Scientist: The target is a polyketide cyclase/dehydrase/lipid transport protein from Cellulomonas: MTKPAQTRASLSVGTALPVSRVADLAAKAASSVDDPAGRIRVEARSLNAVSLSVRDHIEGNELLRFDVLIDRALGRTNSRTMITTFTVKGGVSALMPPAKRKVVAFSAYETYMDWFVSGIVGEDPAALVTLVSGE

The starting nanobody is: QLQLVESGGGLVQAGGSLRLSCTASGSTYLMGWFRQGPGKEREFVASIVGSRGFTYYVDSVKGRFTISRDNAKNTLYLQMNSLKSEDTAVYYCAALPRESDGGGLHWGKGTRVTVSS

The predicted pose of the binder on its target:
């Protein structure tokens, strides 16, 4: 089954910051997102992942789920964002080829990645950053 | 290679204002300002990120400094008001290119700001 290209969007970061600090910044970025689609909730935290959801403003229904996956090797912390649960937008979007269909609340995920990378780079200006737009 | 050129530094009395500019040779995903004071490590000041232009400031400059950009000119600005002697530093423009290269920040050569009492 072909997924929307938007589901491949990700932010990858390599940093000298410790795992716990990267997880803290990942959680802090969630509280910074103010998006018309909804608010971001931290669903779970561990040393190796922060799990997040976009919840609509009205009833708090989950619109989108994504993780920040975190690992540590050889003195470097690596993180990567990844959409884990999504819904395809209805209407004209649903009539498009599968790869061009749009993900509900995708803008909140993009805004999250913007806040997260800003936090990392502000504390570690030598961080290595790869952004995949999902186009 | 993304190139960054700063301008606008100088000598100013405490309480005064300066505006720094930085022109990038191409489109950027993130632009920001860092500074390095005498005998100190380089520290983050402010950034503007993404197509939506979200801004982020270190606490010590909130309310006094304003970051902005002109996308048509690939130019970043830092308006610095109510300057204090502790703001004395070399200010560096930094950026991540719009098209990811997997690398880190690209840096300008810096512009010196001196705040006298």
């Amino acid at each position: 089954m072909t997924k929307p290209a938007q589901t491949r969007a990700s932010l990858s970061v390599g940093t000298a910051l410790p795992v716990s600090r990267v997880a803290d910044l990942a959680a802090k970025a969630a509280s910074s997102v103010d998006d018309p689609a909804g608010r971001i909730r931290v669903e779970a935290r561990s040393l190796n992942a922060v799990s997040l959801s976009v919840r609509d403003h009205i009833e708090g229904n989950e619109l989108l789920r994504f993780d920040v996956l975190i690992d540590r090797a050889l003195g470097r912390t690596n993180s990567r964002t990844m959409i884990t649960t999504f819904t395809v937008k209805g209407g004209v979007s649903a009539l498009m080829p599968p790869a061009k269909r749009k993900v509900v609340a995708f803008s909140a995920y993009e805004t999250y990645m913007d806040w997260f990378v800003s936090g990392i780079v502000g504390e570690d200006p030598a961080a290595l950053v790869t952004l995949v737009s999902g186009e | 290679q993304l190139q960054l050129v700063e301008s606008g530094g100088g000598l100013v009395q405490a309480g005064g204002s300066l505006r720094l500019s930085c022109t990038a040779s191409g489109s950027t995903y993130l632009m920001g300002w860092f500074r390095q004071g005498p005998g100190k490590e380089r520290e983050f000041v402010a950034s503007i990120v993404g197509s939506r232009g979200f801004t982020y400031y270190v606490d010590s400059v909130k309310g006094r400094f304003t970051i902005s950009r002109d996308n048509a000119k690939n130019t970043l600005y830092l308006q610095m008001n109510s300057l204090k002697s502790e703001d004395t530093a070399v200010y560096y423009c930094a950026a991540l290119p719009r098209e990811s290269d997997g690398g880190g920040l690209h840096w300008g050569k810096g512009t010196r700001v001196t705040v006298s009492s």

Colleague: All structures and binding changes here are computed predictions, unconfirmed by measurement.

Scientist: Numbering sequentially along each chain, what does R52S do in the binder's CDR2 loop?

Colleague: It is predicted to be very damaging. Arg52 forms a salt bridge with target Asp35, and with serine the complex has no reliable arrangement. Serine probably lacks the necessary reach and charge.

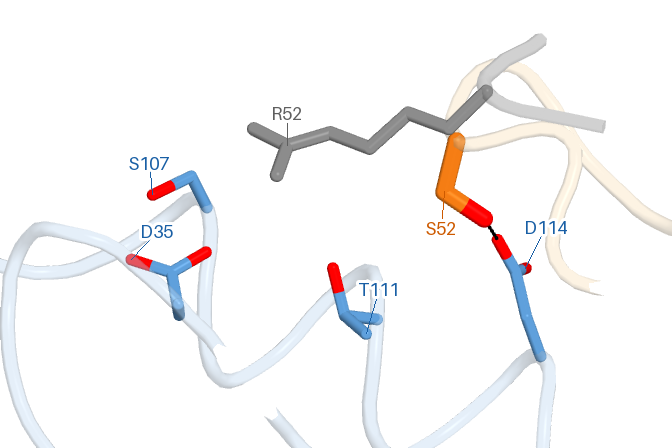
R52S near Asp35, Ser107, Thr111 and Asp114, with the old side chain gray, the new one orange and target residues blue. Dashes in these pictures mark polar contacts in a single prediction; the description keeps to bonds found in a majority of the models.

Scientist: What about G103N, in CDR3?

Colleague: By the model, that variant is far less likely to bind. Gly103 makes a backbone hydrogen bond with target Val129. Asparagine could in principle keep it, so that contact doesn't explain why the binder's placement becomes uncertain.

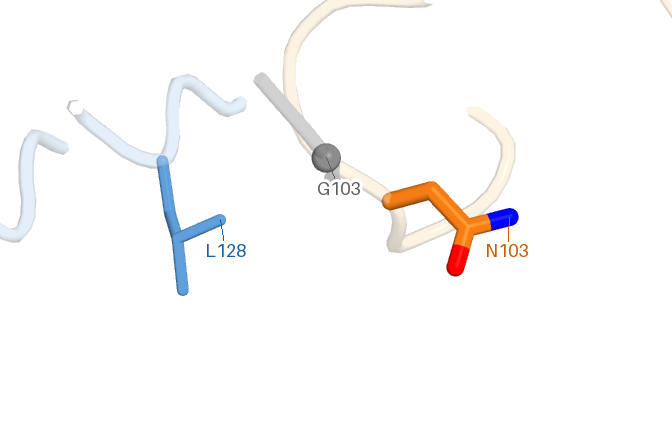
G103N beside target Leu128.

Scientist: And L30V, in CDR1?

Colleague: It is predicted to be severely damaging. Leu30 only grazes target Val117 and Ser118, yet valine leaves no convincing complex. Its branching near the backbone may disturb the loop's shape.

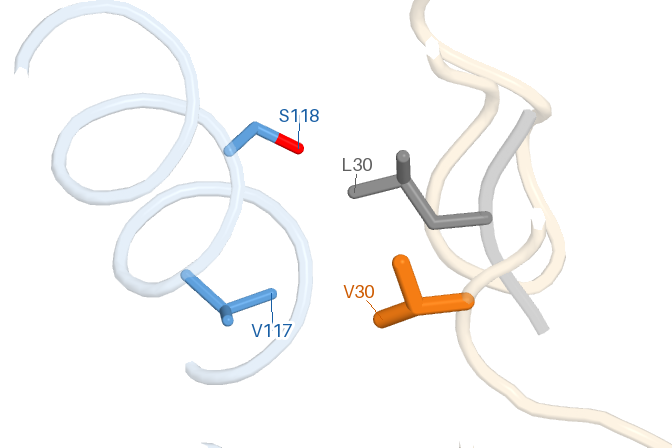
L30V beside target Val117 and Ser118.

Scientist: How does R52T fare?

Colleague: Predicted binding becomes much less likely. Like serine, threonine cannot replace the salt bridge to target Asp35, and the binder finds no settled position.

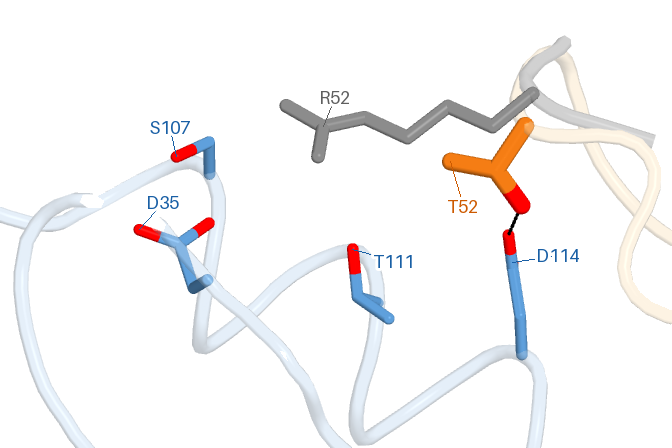
R52T near target Asp35, Ser107, Thr111 and Asp114.

Scientist: What happens with L96Y, in CDR3?

Colleague: The substitution is predicted to be damaging. Leu96 rests against target Val129, whereas the tyrosine variant cannot be placed reliably. A larger ring with a polar tip may fit this nonpolar patch poorly.

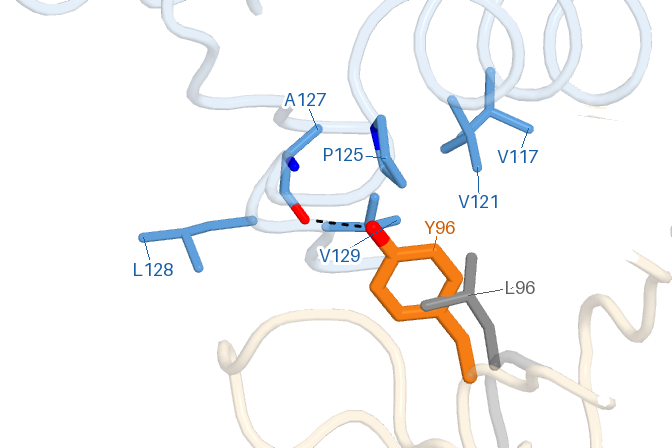
L96Y among target Val117, Val121, Pro125 and Val129.

Scientist: And G104E, further along that loop?

Colleague: It is predicted to be tolerated, with essentially no change. Gly104 brushes target Ala127 and Leu128, while glutamate packs against Leu128. Binder Gly102 gains backbone hydrogen bonds to target Val129 and Thr130, and binder Ser100 bonds to target Leu131 through its backbone instead of its side chain. With no net benefit, the starting design remains the reference, the best so far.

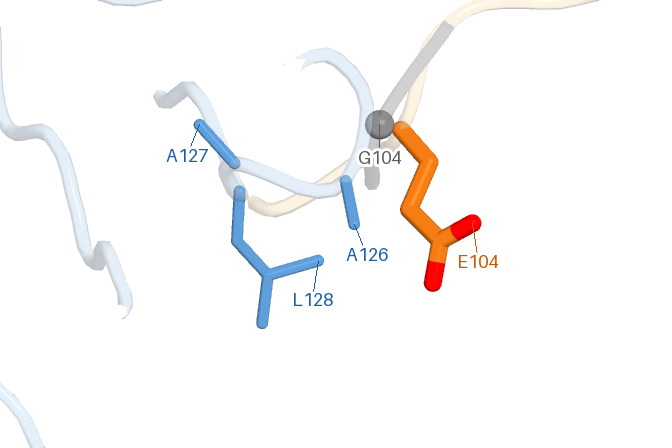
G104E beside target Ala126, Ala127 and Leu128.

Scientist: What does G103D do?

Colleague: It is predicted to be advantageous and becomes the reference. Asp103 keeps the backbone bond to target Val129, binder Gly102 gains bonds to Val129 and Thr130, and binder Ser100 pairs backbones with Leu131. G104E brings the same rearrangement without benefit, so these bonds can't be the whole explanation. Nor do the contacts show why aspartate and asparagine differ so much.

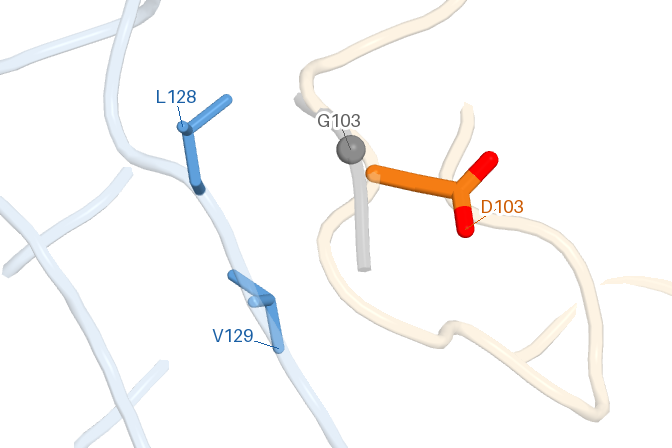
G103D beside target Leu128 and Val129.

Scientist: With Asp103 in place, what about Y29H in CDR1?

Colleague: The model makes this variant far less likely to bind. Tyr29 hydrogen-bonds to target Asp114 and lies against Asp114, Val117 and Leu131, spanning helix and strand. Histidine gives no dependable structure, perhaps because its smaller, more polar ring cannot cover that span.

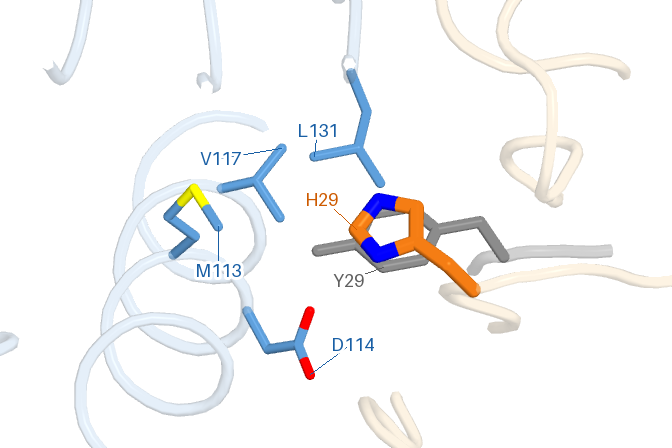
Y29H near target Met113, Asp114, Val117 and Leu131.

Scientist: And R52G?

Colleague: It is predicted to be highly damaging. In this reference, Arg52 hydrogen-bonds to target Thr111 as well as pairing with Asp35. Glycine has no side chain for either job, and the binding geometry is unresolved.

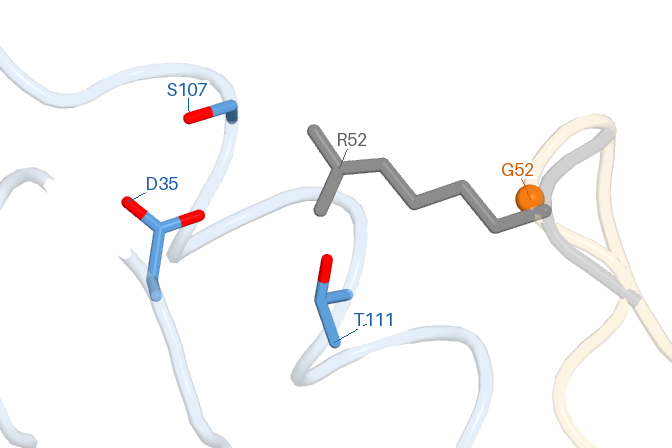
R52G near target Asp35, Ser107 and Thr111.

Scientist: How does R52T behave alongside Asp103?

Colleague: Here too, it is much less likely to bind, by the model, and no clear complex emerges. A short hydroxyl side chain seems unable to replace arginine's links to target Asp35 and Thr111.

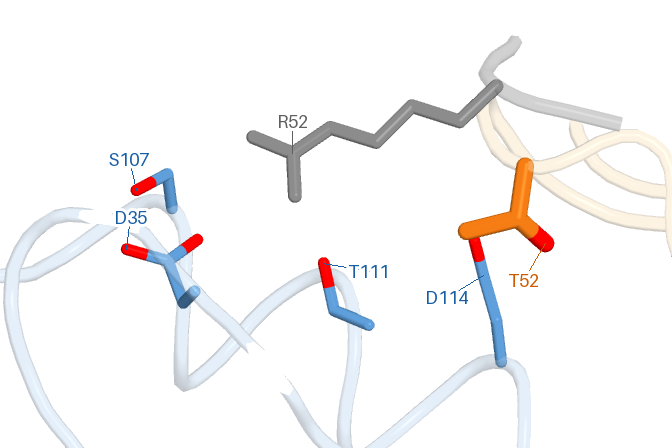
R52T with target Asp35, Ser107, Thr111 and Asp114.

Scientist: What about R52E?

Colleague: Reversing the charge is predicted to be very damaging, leaving the binder's position uncertain. Glutamate could repel target Asp35, though the neutral replacements suggest that losing arginine is enough.

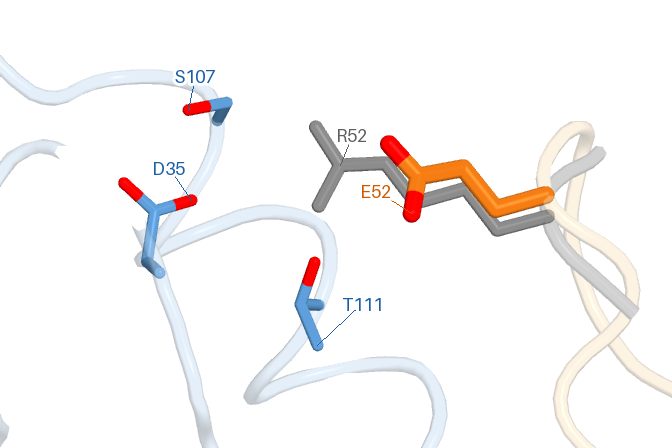
R52E near target Asp35, Ser107 and Thr111.

Scientist: And Y29V?

Colleague: Binding is far less likely in the model, with no trustworthy arrangement. Valine cannot make tyrosine's hydrogen bond to target Asp114 and is probably too short to cover both Val117 and Leu131.

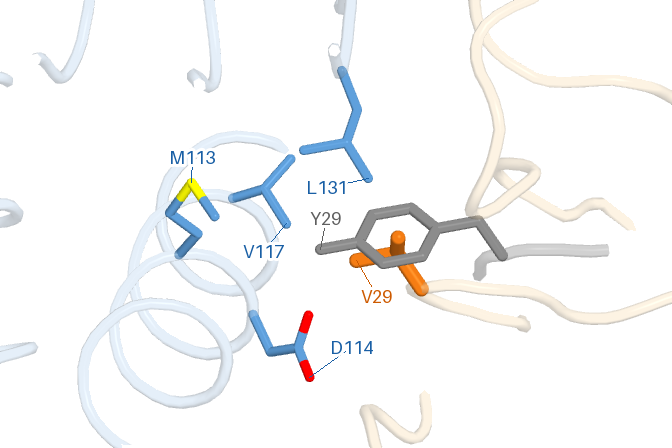
Y29V near target Met113, Asp114, Val117 and Leu131.

Scientist: What does S100A do, in CDR3?

Colleague: It is predicted to be advantageous, and joins G103D in the reference. Serine's hydrogen bond to the backbone of target Val129 gives way to alanine packing against that residue, while the backbone bond to Leu131 survives. A methyl group may suit this spot because it costs less to remove from water than a hydroxyl.

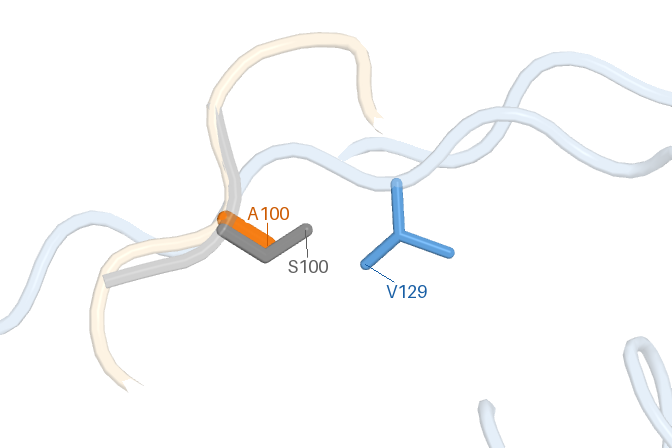
S100A beside target Val129.

Scientist: How does Y29L fare on that reference?

Colleague: It is less likely to bind, by the model. Leucine still touches target Leu131 but loses Asp114 and Val117. Binder Leu30 gains contact with target Ser118, apparently too little to compensate.

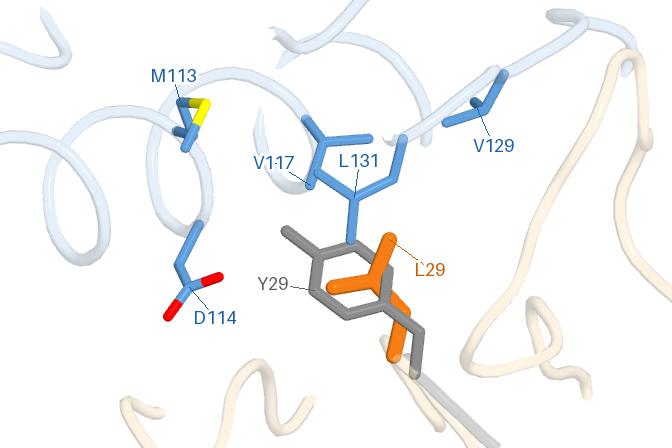
Y29L near target Asp114, Val117, Val129 and Leu131.

Scientist: And F54N, in CDR2?

Colleague: That variant is more likely to bind, by the model, and becomes the reference. Phe54 lies against target Thr111 and Trp115, whereas asparagine only skims Thr111 and Asp114. Meanwhile binder Tyr56 gains packing against target Ser118. Removing the ring may let its neighbour settle onto the helix, although the contacts don't establish that.

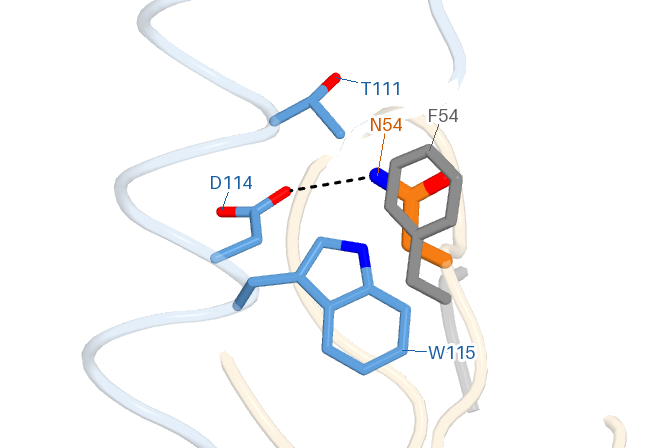
F54N near target Thr111, Asp114 and Trp115.

Scientist: What does Y29L do with Asn54 present?

Colleague: It is predicted to be severely damaging. Leucine again keeps only target Leu131, this time with no gain elsewhere. The lost hold on Asp114 and Val117 is the likely cost.

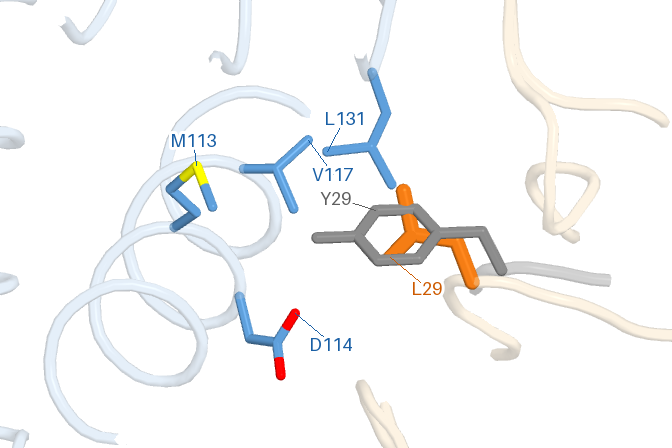
Y29L with target Met113, Asp114, Val117 and Leu131.

Scientist: And Y29W?

Colleague: Tryptophan is predicted to be tolerated, about level with tyrosine, so the reference stands. It preserves the hydrogen bond to target Asp114 and the packing against Val117 and Leu131, and also reaches Leu11 and Val129. Binder Leu30 and Asn54 gain contact with target Ser118 and Trp115, respectively. A large aromatic that donates a hydrogen bond seems sufficient, with the extra contacts adding no evident benefit.

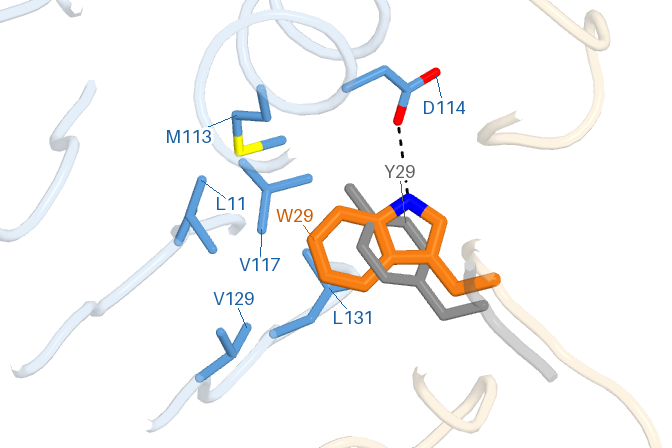
Y29W among target Leu11, Asp114, Val117, Val129 and Leu131.

Scientist: Which design is best overall?

Colleague: G103D+S100A+F54N, which has a confidently modelled interface and is predicted to be far more likely to bind than the start: QLQLVESGGGLVQAGGSLRLSCTASGSTYLMGWFRQGPGKEREFVASIVGSRGNTYYVDSVKGRFTISRDNAKNTLYLQMNSLKSEDTAVYYCAALPREADGDGLHWGKGTRVTVSS

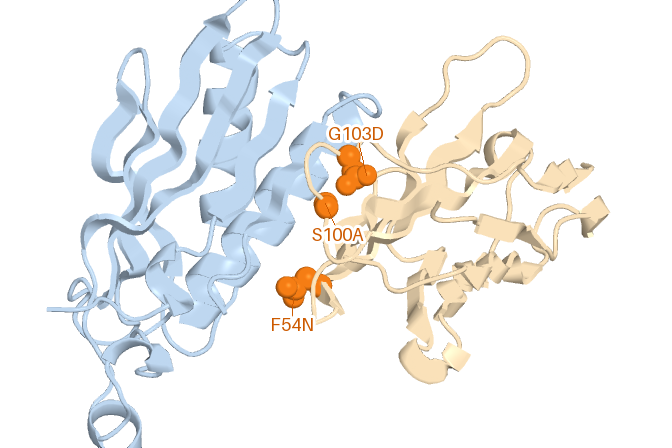
The final complex, with the target pale blue, the binder pale orange and the G103D+S100A+F54N side chains as orange spheres.

Scientist: What does this target want from a binder?

Colleague: The predictions favor holding both its helix around Asp114 and its strand from Leu128 to Leu131. Binder position 29 spans them and needs a large aromatic hydrogen-bond donor, tyrosine or tryptophan. Position 52 favors arginine, probably for its reach and positive charge. Its partner is less certain: it pairs with target Asp35 earlier, but in the final design it pairs with Glu110 and rests against Ser107.

Along the strand, the predictions favor backbone hydrogen bonds from binder positions 100, 102 and 103, with alanine at 100, aspartate at 103 and leucine at 96 against target Val129. On the helix, they prefer asparagine to phenylalanine at binder position 54, while binder Tyr56 hydrogen-bonds to target Trp115. Binder Phe34, Leu105 and Trp107 gather around target Pro125, though no variant tests them.

The predictions argue against short or acidic residues at binder position 52, histidine or aliphatic residues at 29, valine at 30, tyrosine at 96 and asparagine at 103.